Designing a nanobody against an SMI1/KNR4 family protein

How can a nanobody grip a surface where acidic side chains lie among tyrosines? Carboxylates give up water reluctantly unless they meet a charge or a hydrogen-bond donor, while aromatic rings offer flat faces to cover. This site, on an SMI1/KNR4 family protein from Eubacteriales, presents both. All structures and binding effects here are computed, and none is measured.

Target sequence: MTIQDLQTRLFELDIPHYYYNICGSGDDEEQRICLMNENGKWVVYYSEDGDRMEVSEYADESQACEDCLSRLSN

Starting nanobody: QVQLVESGGGLVQAGGSLRLSCAASGRTSILLRMGWFRQAPGKEREFVAAISVRVGRTYYADSVKGRFTISRDNAKNTVYLQMNSLKPEDTAVYYCAATDGPSKKPKSPSVYAYWGQGTQVTVSS

Predicted complex (target, then binder):
Amino acid sequence: MTIQDLQTRLFELDIPHYYYNICGSGDDEEQRICLMNENGKWVVYYSEDGDRMEVSEYADESQACEDCLSRLSN
Amino acid sequence: QVQLVESGGGLVQAGGSLRLSCAASGRTSILLRMGWFRQAPGKEREFVAAISVRVGRTYYADSVKGRFTISRDNAKNTVYLQMNSLKPEDTAVYYCAATDGPSKKPKSPSVYAYWGQGTQVTVSS
């Protein structure tokens, strides 16, 4: 699963784009599930009050996208 | 399409305790923050407490810190407000509220999209 596939899936599931931030896709990270590439690592987290929470790191884009989708679809 | 139903209000003596419950139903997966507001006669609705649904971070009005505790049942879409050391000034209609999507300002009523009908709390001296 690529980031493009992830965004297509989120649209098909009627998950509004402002519930997540995928590589800067939104204006803000507050109370959002975020997926970022940082220093060659894929990082998935929830952000609140400027803190990153529930942080997971992946070497593989597909695993990070599947984690992000799982968090947003459950 | 979310419904919020409060329960647990009533009459209590000053210094007493009461626990409010708020059950959420419908499309509850979109709720990211739930909280309590209150409104006394002739006053504006004021913030009491809020909890982040995902991570459980809590927020309190200064007037209730140390006396009130907001909590959430992990297995249910139910939020509780434990009110201890009650004072006559706590007399109000208590409303449960929930946000629709991400929000900043957890203490502002303007970020809450869903509201319950309210439950009366009366604290007598």
């Amino acid at each position: 699963m690529t980031i493009q596939d992830l965004q297509t899936r989120l649209f098909e599931l009627d998950i509004p784009h402002y519930y997540y931030n995928i590589c800067g896709s939104g204006d803000d990270e507050e109370q959002r599930i975020c997926l970022m590439n940082e220093n060659g690592k894929w990082v998935v987290y929830y952000s609140e009050d400027g803190d990153r929470m529930e942080v997971s790191e992946y070497a593989d884009e597909s695993q990070a996208c599947e984690d992000c989708l799982s968090r947003l679809s459950n | 399409q979310v419904q919020l139903v409060e329960s647990g209000g009533g009459l209590v003596q000053a210094g007493g305790s009461l626990r409010l419950s708020c059950a959420a139903s419908g499309r509850t997966s979109i709720l990211l923050r739930m909280g309590w507001f209150r409104q006394a006669p002739g006053k504006e609705r004021e913030f009491v407490a809020a909890i982040s649904v995902r991570v459980g971070r809590t927020y309190y009005a200064d007037s209730v810190k140390g006396r009130f505790t907001i909590s959430r049942d992990n297995a249910k879409n139910t939020v509780y407000l434990q009110m201890n050391s009650l004072k006559p000034e706590d007399t109000a209609v208590y409303y449960c509220a929930a946000t629709d999507g991400p929000s900043k300002k957890p203490k502002s009523p303007s970020v809450y999209a869903y509201w319950g009908q309210g439950t009366q709390v009366t604290v007598s001296s």

Numbering runs sequentially along each chain, without an antibody scheme. Mutations always refer to the binder, and each design is compared with the baseline, the best so far.

1. Q: In CDR2, R57 forms salt bridges with target D49 and D51, and Y59 hydrogen-bonds to target E48 and D49. What does R57N+Y59A do? A: It is predicted to bind more weakly, so the starting design remains the baseline. No reliable placement emerges. Removing a positive charge and a hydroxyl probably leaves this acidic patch short of partners.

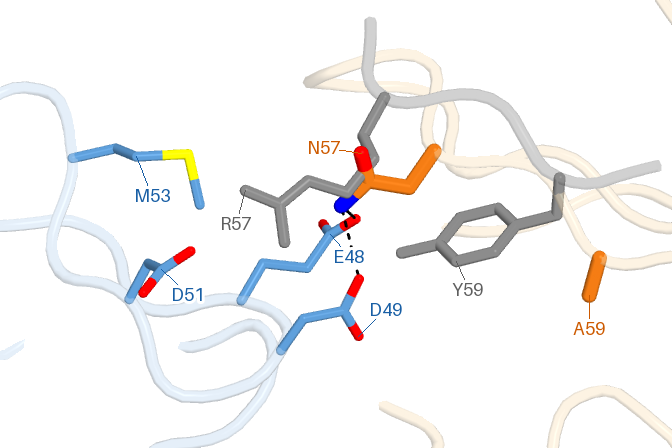
R57N+Y59A near target E48, D49, D51 and M53, with old side chains gray, new ones orange and target residues blue. Here and below, any dashes link polar atoms that lie close in one sampled model; some don't hold up in repeat predictions, and the text doesn't count them.

2. Q: Binder R33 contacts target Q31 and E48, V55 rests against target Y46 and M53, and R57 pairs with target D49 and D51. How does R33H+V55K+R57K fare? A: It brings a large predicted gain and becomes the baseline. K55 forms salt bridges with target D49 and D51 while lying along E48 and M53. K57 pairs with D49, and H33 only grazes target Q31. The nanobody shifts: Y59 loses its contacts, while R27 and S29 gain hydrogen bonds to target backbone. Lysine at 55 plausibly suits acidic neighbors better than valine, though its share of the gain is unknown.

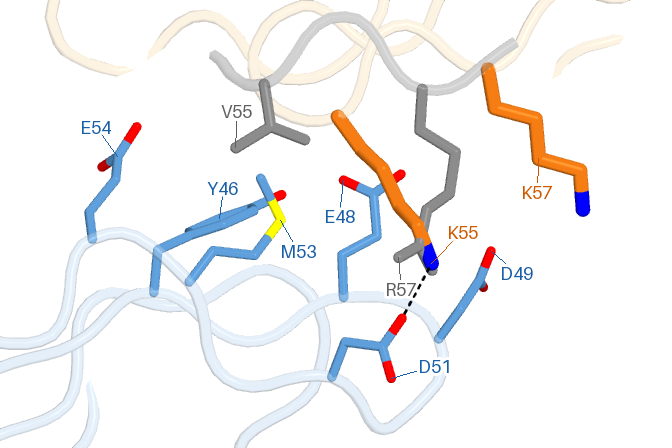
V55K+R57K near target Y46, E48, D49, D51 and M53.

3. Q: Binder L32 now touches target Y19 and Y46, R54 contacts target Y46 and E54, and K104 has no lasting partner. What follows from L32R+R54K+K104R? A: Predicted binding is reduced. Binder R32 hydrogen-bonds to the backbone of target Q31, K54 keeps the E54 salt bridge, and R104 pairs with target D28. However, hydrogen bonds from binder R27, D100 and G101 to target D14, Y18 and Y19 disappear, which may outweigh the additions.

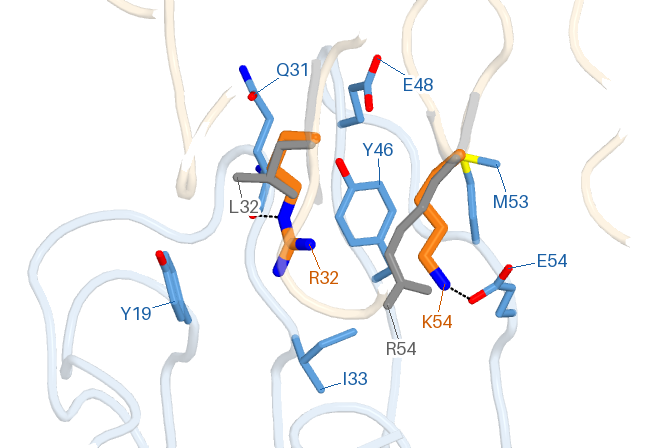
L32R+R54K near target Y19, Q31, Y46 and E54.

4. Q: What about L32R+R54K alone, replacing the leucine against target Y19 and Y46 and the arginine paired with target E54? A: This design ranks lower. Binder R32 reaches target Q31 but leaves Y19, and K54 retains the salt bridge. Binder R27, S29 and D100 lose hydrogen bonds, suggesting that the pair unsettles contacts elsewhere.

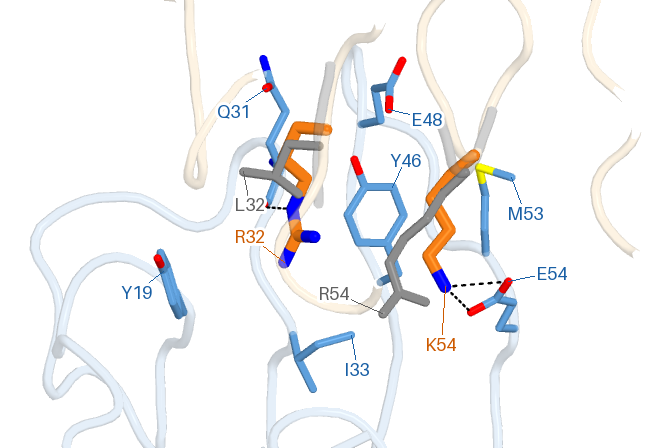
L32R+R54K with target Y19, Q31, Y46 and E54.

5. Q: In CDR1, S29 hydrogen-bonds to the backbone of target L72 and N74. How does S29F+L32R+R54K do, which also alters the contacts with target Y19, Y46 and E54? A: Predicted affinity is lower. F29 nestles against target I15, L72, S73 and N74, but binder D100 and G101 lose their hydrogen bonds to target Y18 and Y19. The ring's added contact apparently does not compensate.

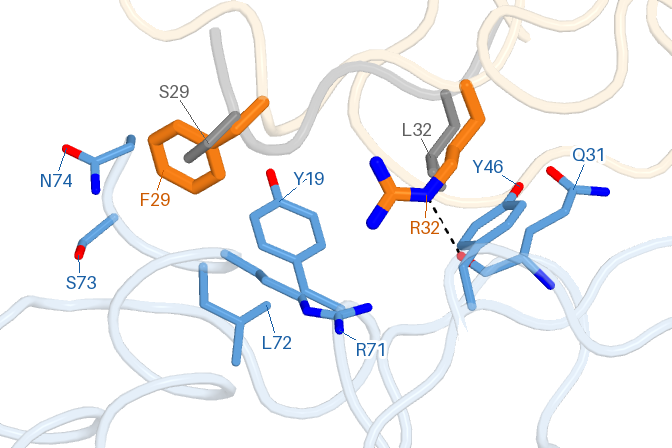
S29F+L32R near target Y19, Q31, Y46, L72, S73 and N74.

6. Q: In CDR3, the backbone of G101 hydrogen-bonds to target Y19 and K104 is unpaired, while R54 in CDR2 pairs with target E54. What comes of R54K+G101Y+K104R? A: The result is a predicted loss. Y101 meets target Y18, R104 reaches target D28 and E30, and K54 keeps its partners. The cost may lie in CDR1, where R27 and S29 lose contacts with target D14, L72 and N74.

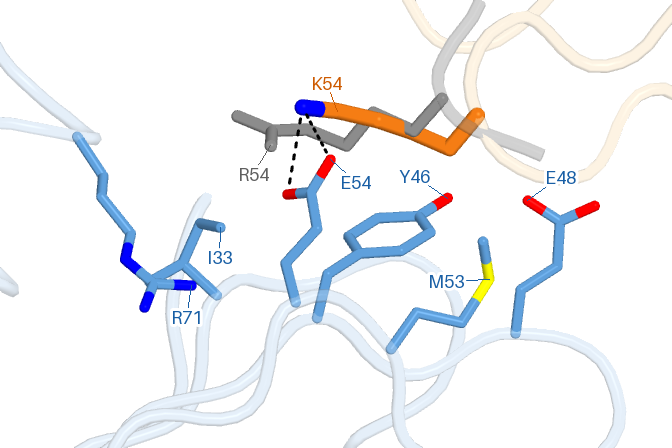
R54K near target I33, Y46, E48 and E54.

7. Q: L32R+K104R replaces the leucine touching target Y19 and Y46, and the unpaired lysine. Where does it rank? A: It ranks lower, leaving design 2 as the baseline. The arginines engage target Q31 and D28, but binder S29, D100 and G101 lose hydrogen bonds. Every L32R design so far loses the bond from D100 to target Y18, hinting at a shared disturbance.

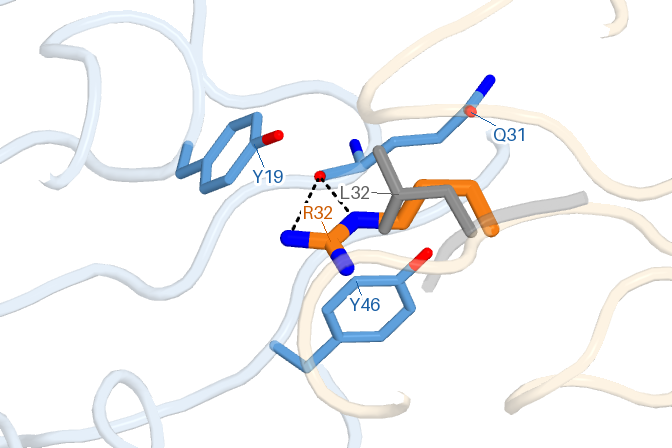
L32R beside target Y19, Q31 and Y46.

8. Q: S29 bonds to target L72 and N74, G101 bonds to target Y19, and K104 lacks a partner. What does S29F+G101Y+K104R do? A: It is predicted to bind more tightly, and all three mutations carry forward. F29 lies against target S73 and N74, Y101 against target Y18, and R104 forms salt bridges with target D28 and E30. Binder L32 leaves target Y19, and R27 and D100 lose their bonds to target D14 and Y18. Broader ring contact and charge pairing probably repay those losses. Each mutation appeared earlier in a lower-ranked design, so the combination seems to matter.

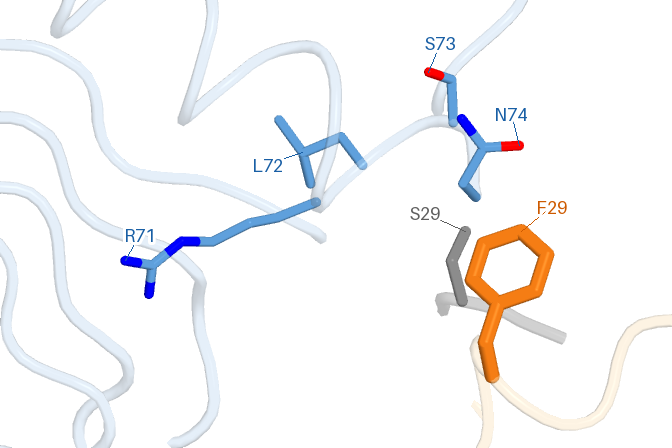
S29F beside target R71, L72, S73 and N74.

9. Q: Binder D100 hydrogen-bonds to target Y19, Y101 touches target Y18, and P102 fits against target Y18, Q31 and R32. What happens with D100Y+Y101V+P102Q? A: Predicted affinity is far lower, and the binding position becomes uncertain. Exchanging a carboxylate, an aromatic ring and a rigid proline together may spoil the shape of CDR3.

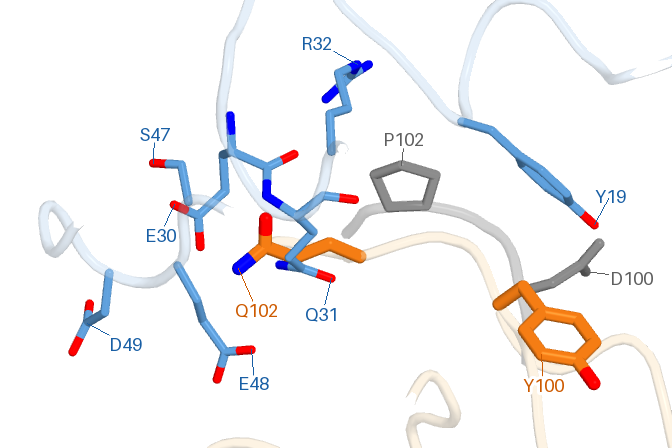
D100Y+P102Q laid onto the earlier design's pose, near target Y19, E30, Q31 and R32.

10. Q: F29 covers target S73 and N74, H33 skims target Q31, and D100 bonds to target Y19. How does F29S+H33R+D100Q compare? A: It is predicted to bind more weakly. R33 regains a hydrogen bond to target Q31, and the backbone of Q100 bonds to target Y19. But S29 finds no stable partner, and binder I30 and L32 leave target Y19 and Y46. Reduced packing by CDR1 is a likely contributor.

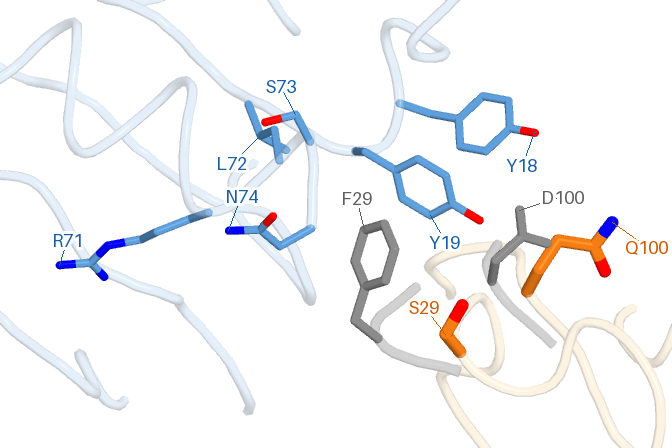
F29S+D100Q near target Y18, Y19, S73 and N74.

11. Q: F29 touches target S73 and N74, and L32 touches target Q31 and Y46. What is the effect of F29I+L32R? A: Predicted binding is greatly reduced. I29 makes no lasting contact, and binder R32 bonds to target Q31 without reaching Y46. A branched side chain may be unable to cover the surface that the flat ring did, though the two mutations are not separated here.

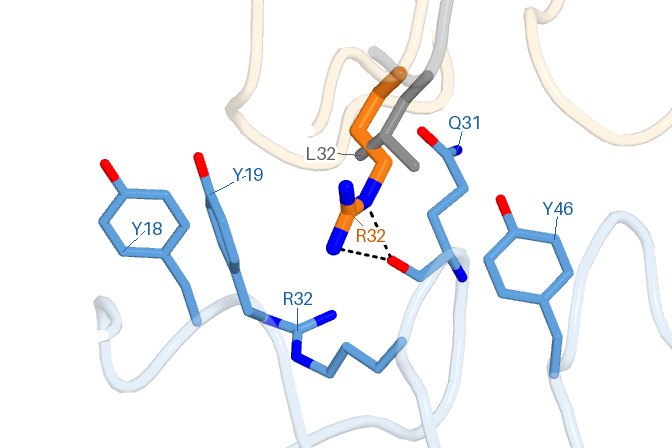
L32R near target Y18, Y19, Q31 and Y46.

12. Q: F29W+R54I+D100L changes the ring against target S73 and N74, the arginine paired with target E54, and the aspartate bonded to target Y19. How does it fare? A: It ranks far lower, with no dependable model of the complex. Isoleucine and leucine side chains cannot supply those polar bonds, which may explain the fall. Tryptophan's own effect is unknown.

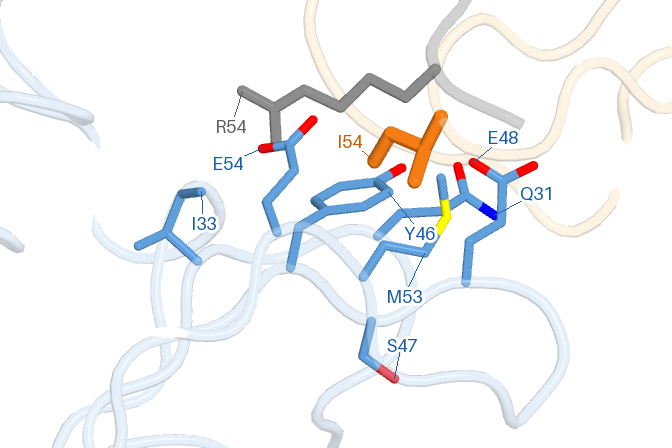
R54I laid onto the earlier design's pose, near target I33, Y46 and E54.

13. Q: Binder D100 and Y101 contact target Y19 and Y18, and the backbone of S103 bonds to target Q31. What does D100Y+Y101D+S103Y yield? A: It yields a large predicted loss and an unresolved placement. Two new bulky rings may crowd the loop, while aspartate at 101 offers little surface to target Y18.

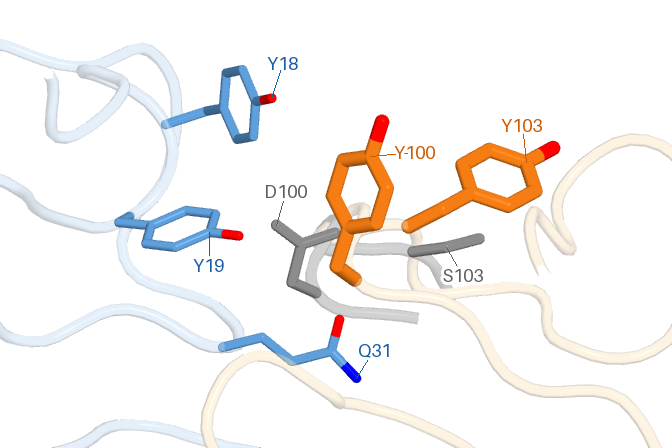
D100Y+S103Y near target Y18, Y19 and Q31.

14. Q: L32 rests on target Q31 and Y46, and R104 pairs with target D28 and E30. What follows from L32A+R104K? A: The design is predicted to bind far more weakly, and its position is unclear. Alanine is probably too short to reach target Y46, and lysine may span neighboring carboxylates less well than arginine's broad tip. Either could be responsible.

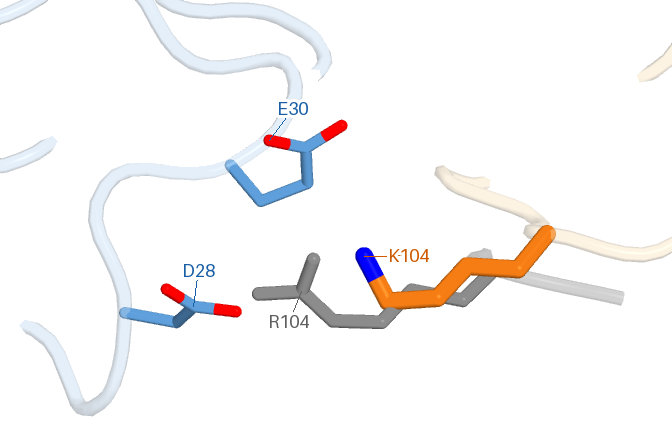
R104K beside target D28 and E30.

15. Q: Binder L32 and R54 both touch target Y46, R54 also pairs with target E54, and D100 bonds to target Y19. Where does L32Q+R54L+D100Q land? A: It ranks far below the baseline, without a trustworthy pose. As in design 12, positions 54 and 100 both lose their charge, a plausible common cause.

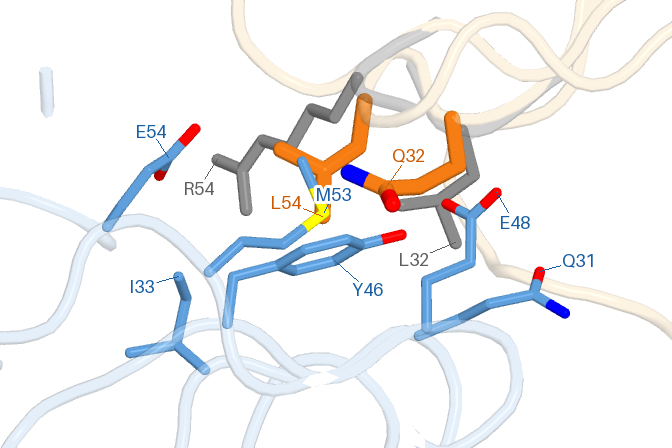
L32Q+R54L laid onto the earlier design's pose, near target Q31, Y46 and E54.

16. Q: F29 lies against target S73 and N74, and P102 against target Y18, Q31 and R32. What does F29R+P102L do? A: Predicted affinity falls sharply, and no clear binding arrangement appears. Arginine may be unwelcome near target R71, and leucine lacks proline's hold on the loop backbone, but there are no contacts to confirm either idea.

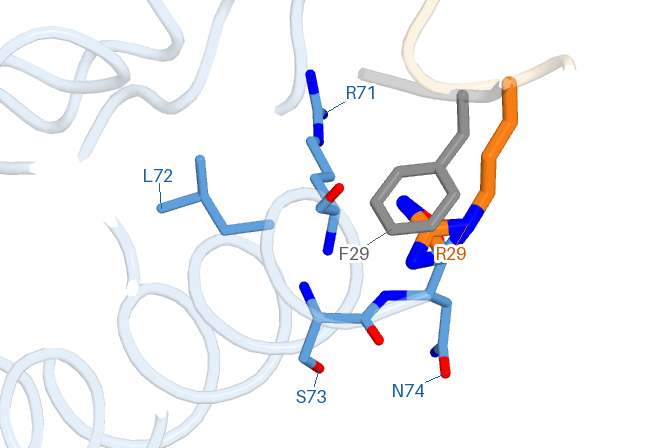
F29R near target R71, L72, S73 and N74.

17. Q: K55 pairs with target D49 and D51, F29 touches target S73 and N74, and D100 bonds to target Y19. How does F29S+K55V+D100Q compare? A: It is a large predicted loss, with no settled pose, so design 8 remains the baseline. Design 10 shared F29S+D100Q and fell less. That points toward the lost lysine salt bridges, although design 10 also carried H33R.

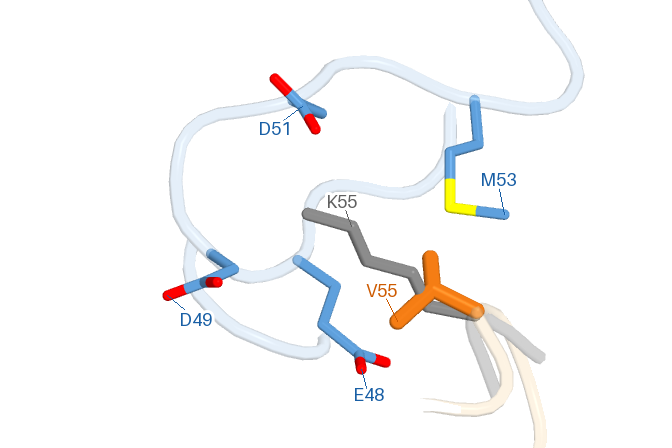
K55V laid onto the earlier design's pose, near target E48, D49, D51 and M53.

18. Q: L32 touches target Q31 and Y46, and R54 contacts target Y46 and E54. What does L32R+R54K do on this baseline? A: Predicted binding is improved, and both mutations are kept. Binder R32 adds a hydrogen bond to the backbone of target Q31 while staying against Q31 and Y46. K54 keeps its salt bridge and also lies along target E54, and K57 gains packing against target D49. The same pair ranked lower in design 4, where it cost hydrogen bonds from R27, S29 and D100. This baseline already lacks those bonds, so the pair may now add contact at little cost.

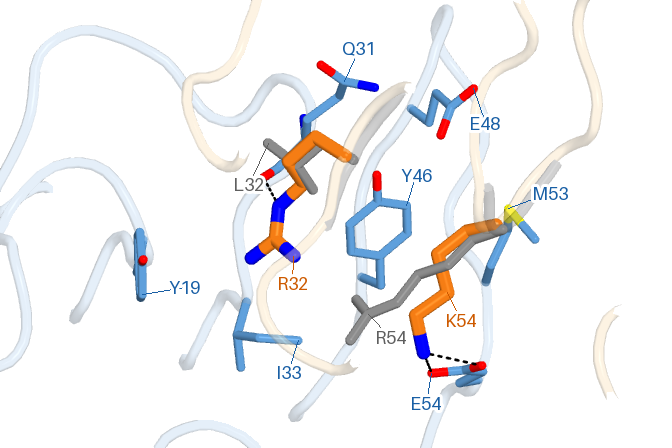
L32R+R54K among target Y19, Q31, Y46 and E54.

Design 18 is the best overall. It ranks far above the start, has a confidently modelled interface, and carries S29F+L32R+R33H+R54K+V55K+R57K+G101Y+K104R.

Final nanobody: QVQLVESGGGLVQAGGSLRLSCAASGRTFILRHMGWFRQAPGKEREFVAAISVKKGKTYYADSVKGRFTISRDNAKNTVYLQMNSLKPEDTAVYYCAATDYPSRKPKSPSVYAYWGQGTQVTVSS

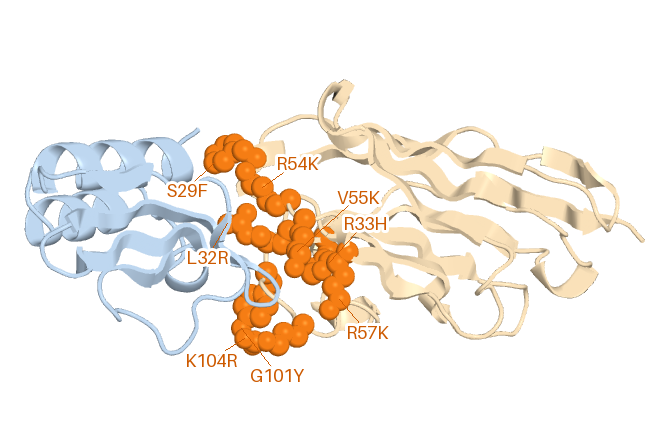
The whole final complex, with the target pale blue, the binder pale orange and side chains that differ from the start as orange spheres.

What does this target want from a binder? The predictions favor positive side chains facing its acids: lysines at binder 55 and 57 for target D49 and D51, lysine at 54 for target E54, and arginine at 104 for target D28 and E30. Binder S52 supplies a hydrogen bond to target E48.

They also favor close cover of its uncharged surface, with F29 against target S73 and N74, I30 and D100 at target Y19, and Y101 and P102 against target Y18. Target Q31 takes hydrogen bonds from the backbone of binder S103 and from binder R32, which also lies against target Y46. That arginine, together with K54, is favored only once F29, Y101 and R104 are present.

The predictions argue against removing the positive charges in CDR2, shrinking positions 29 or 32, or rebuilding positions 100 to 103 around the target's tyrosines. Because every design changes several residues, these preferences apply most securely to the combinations tried.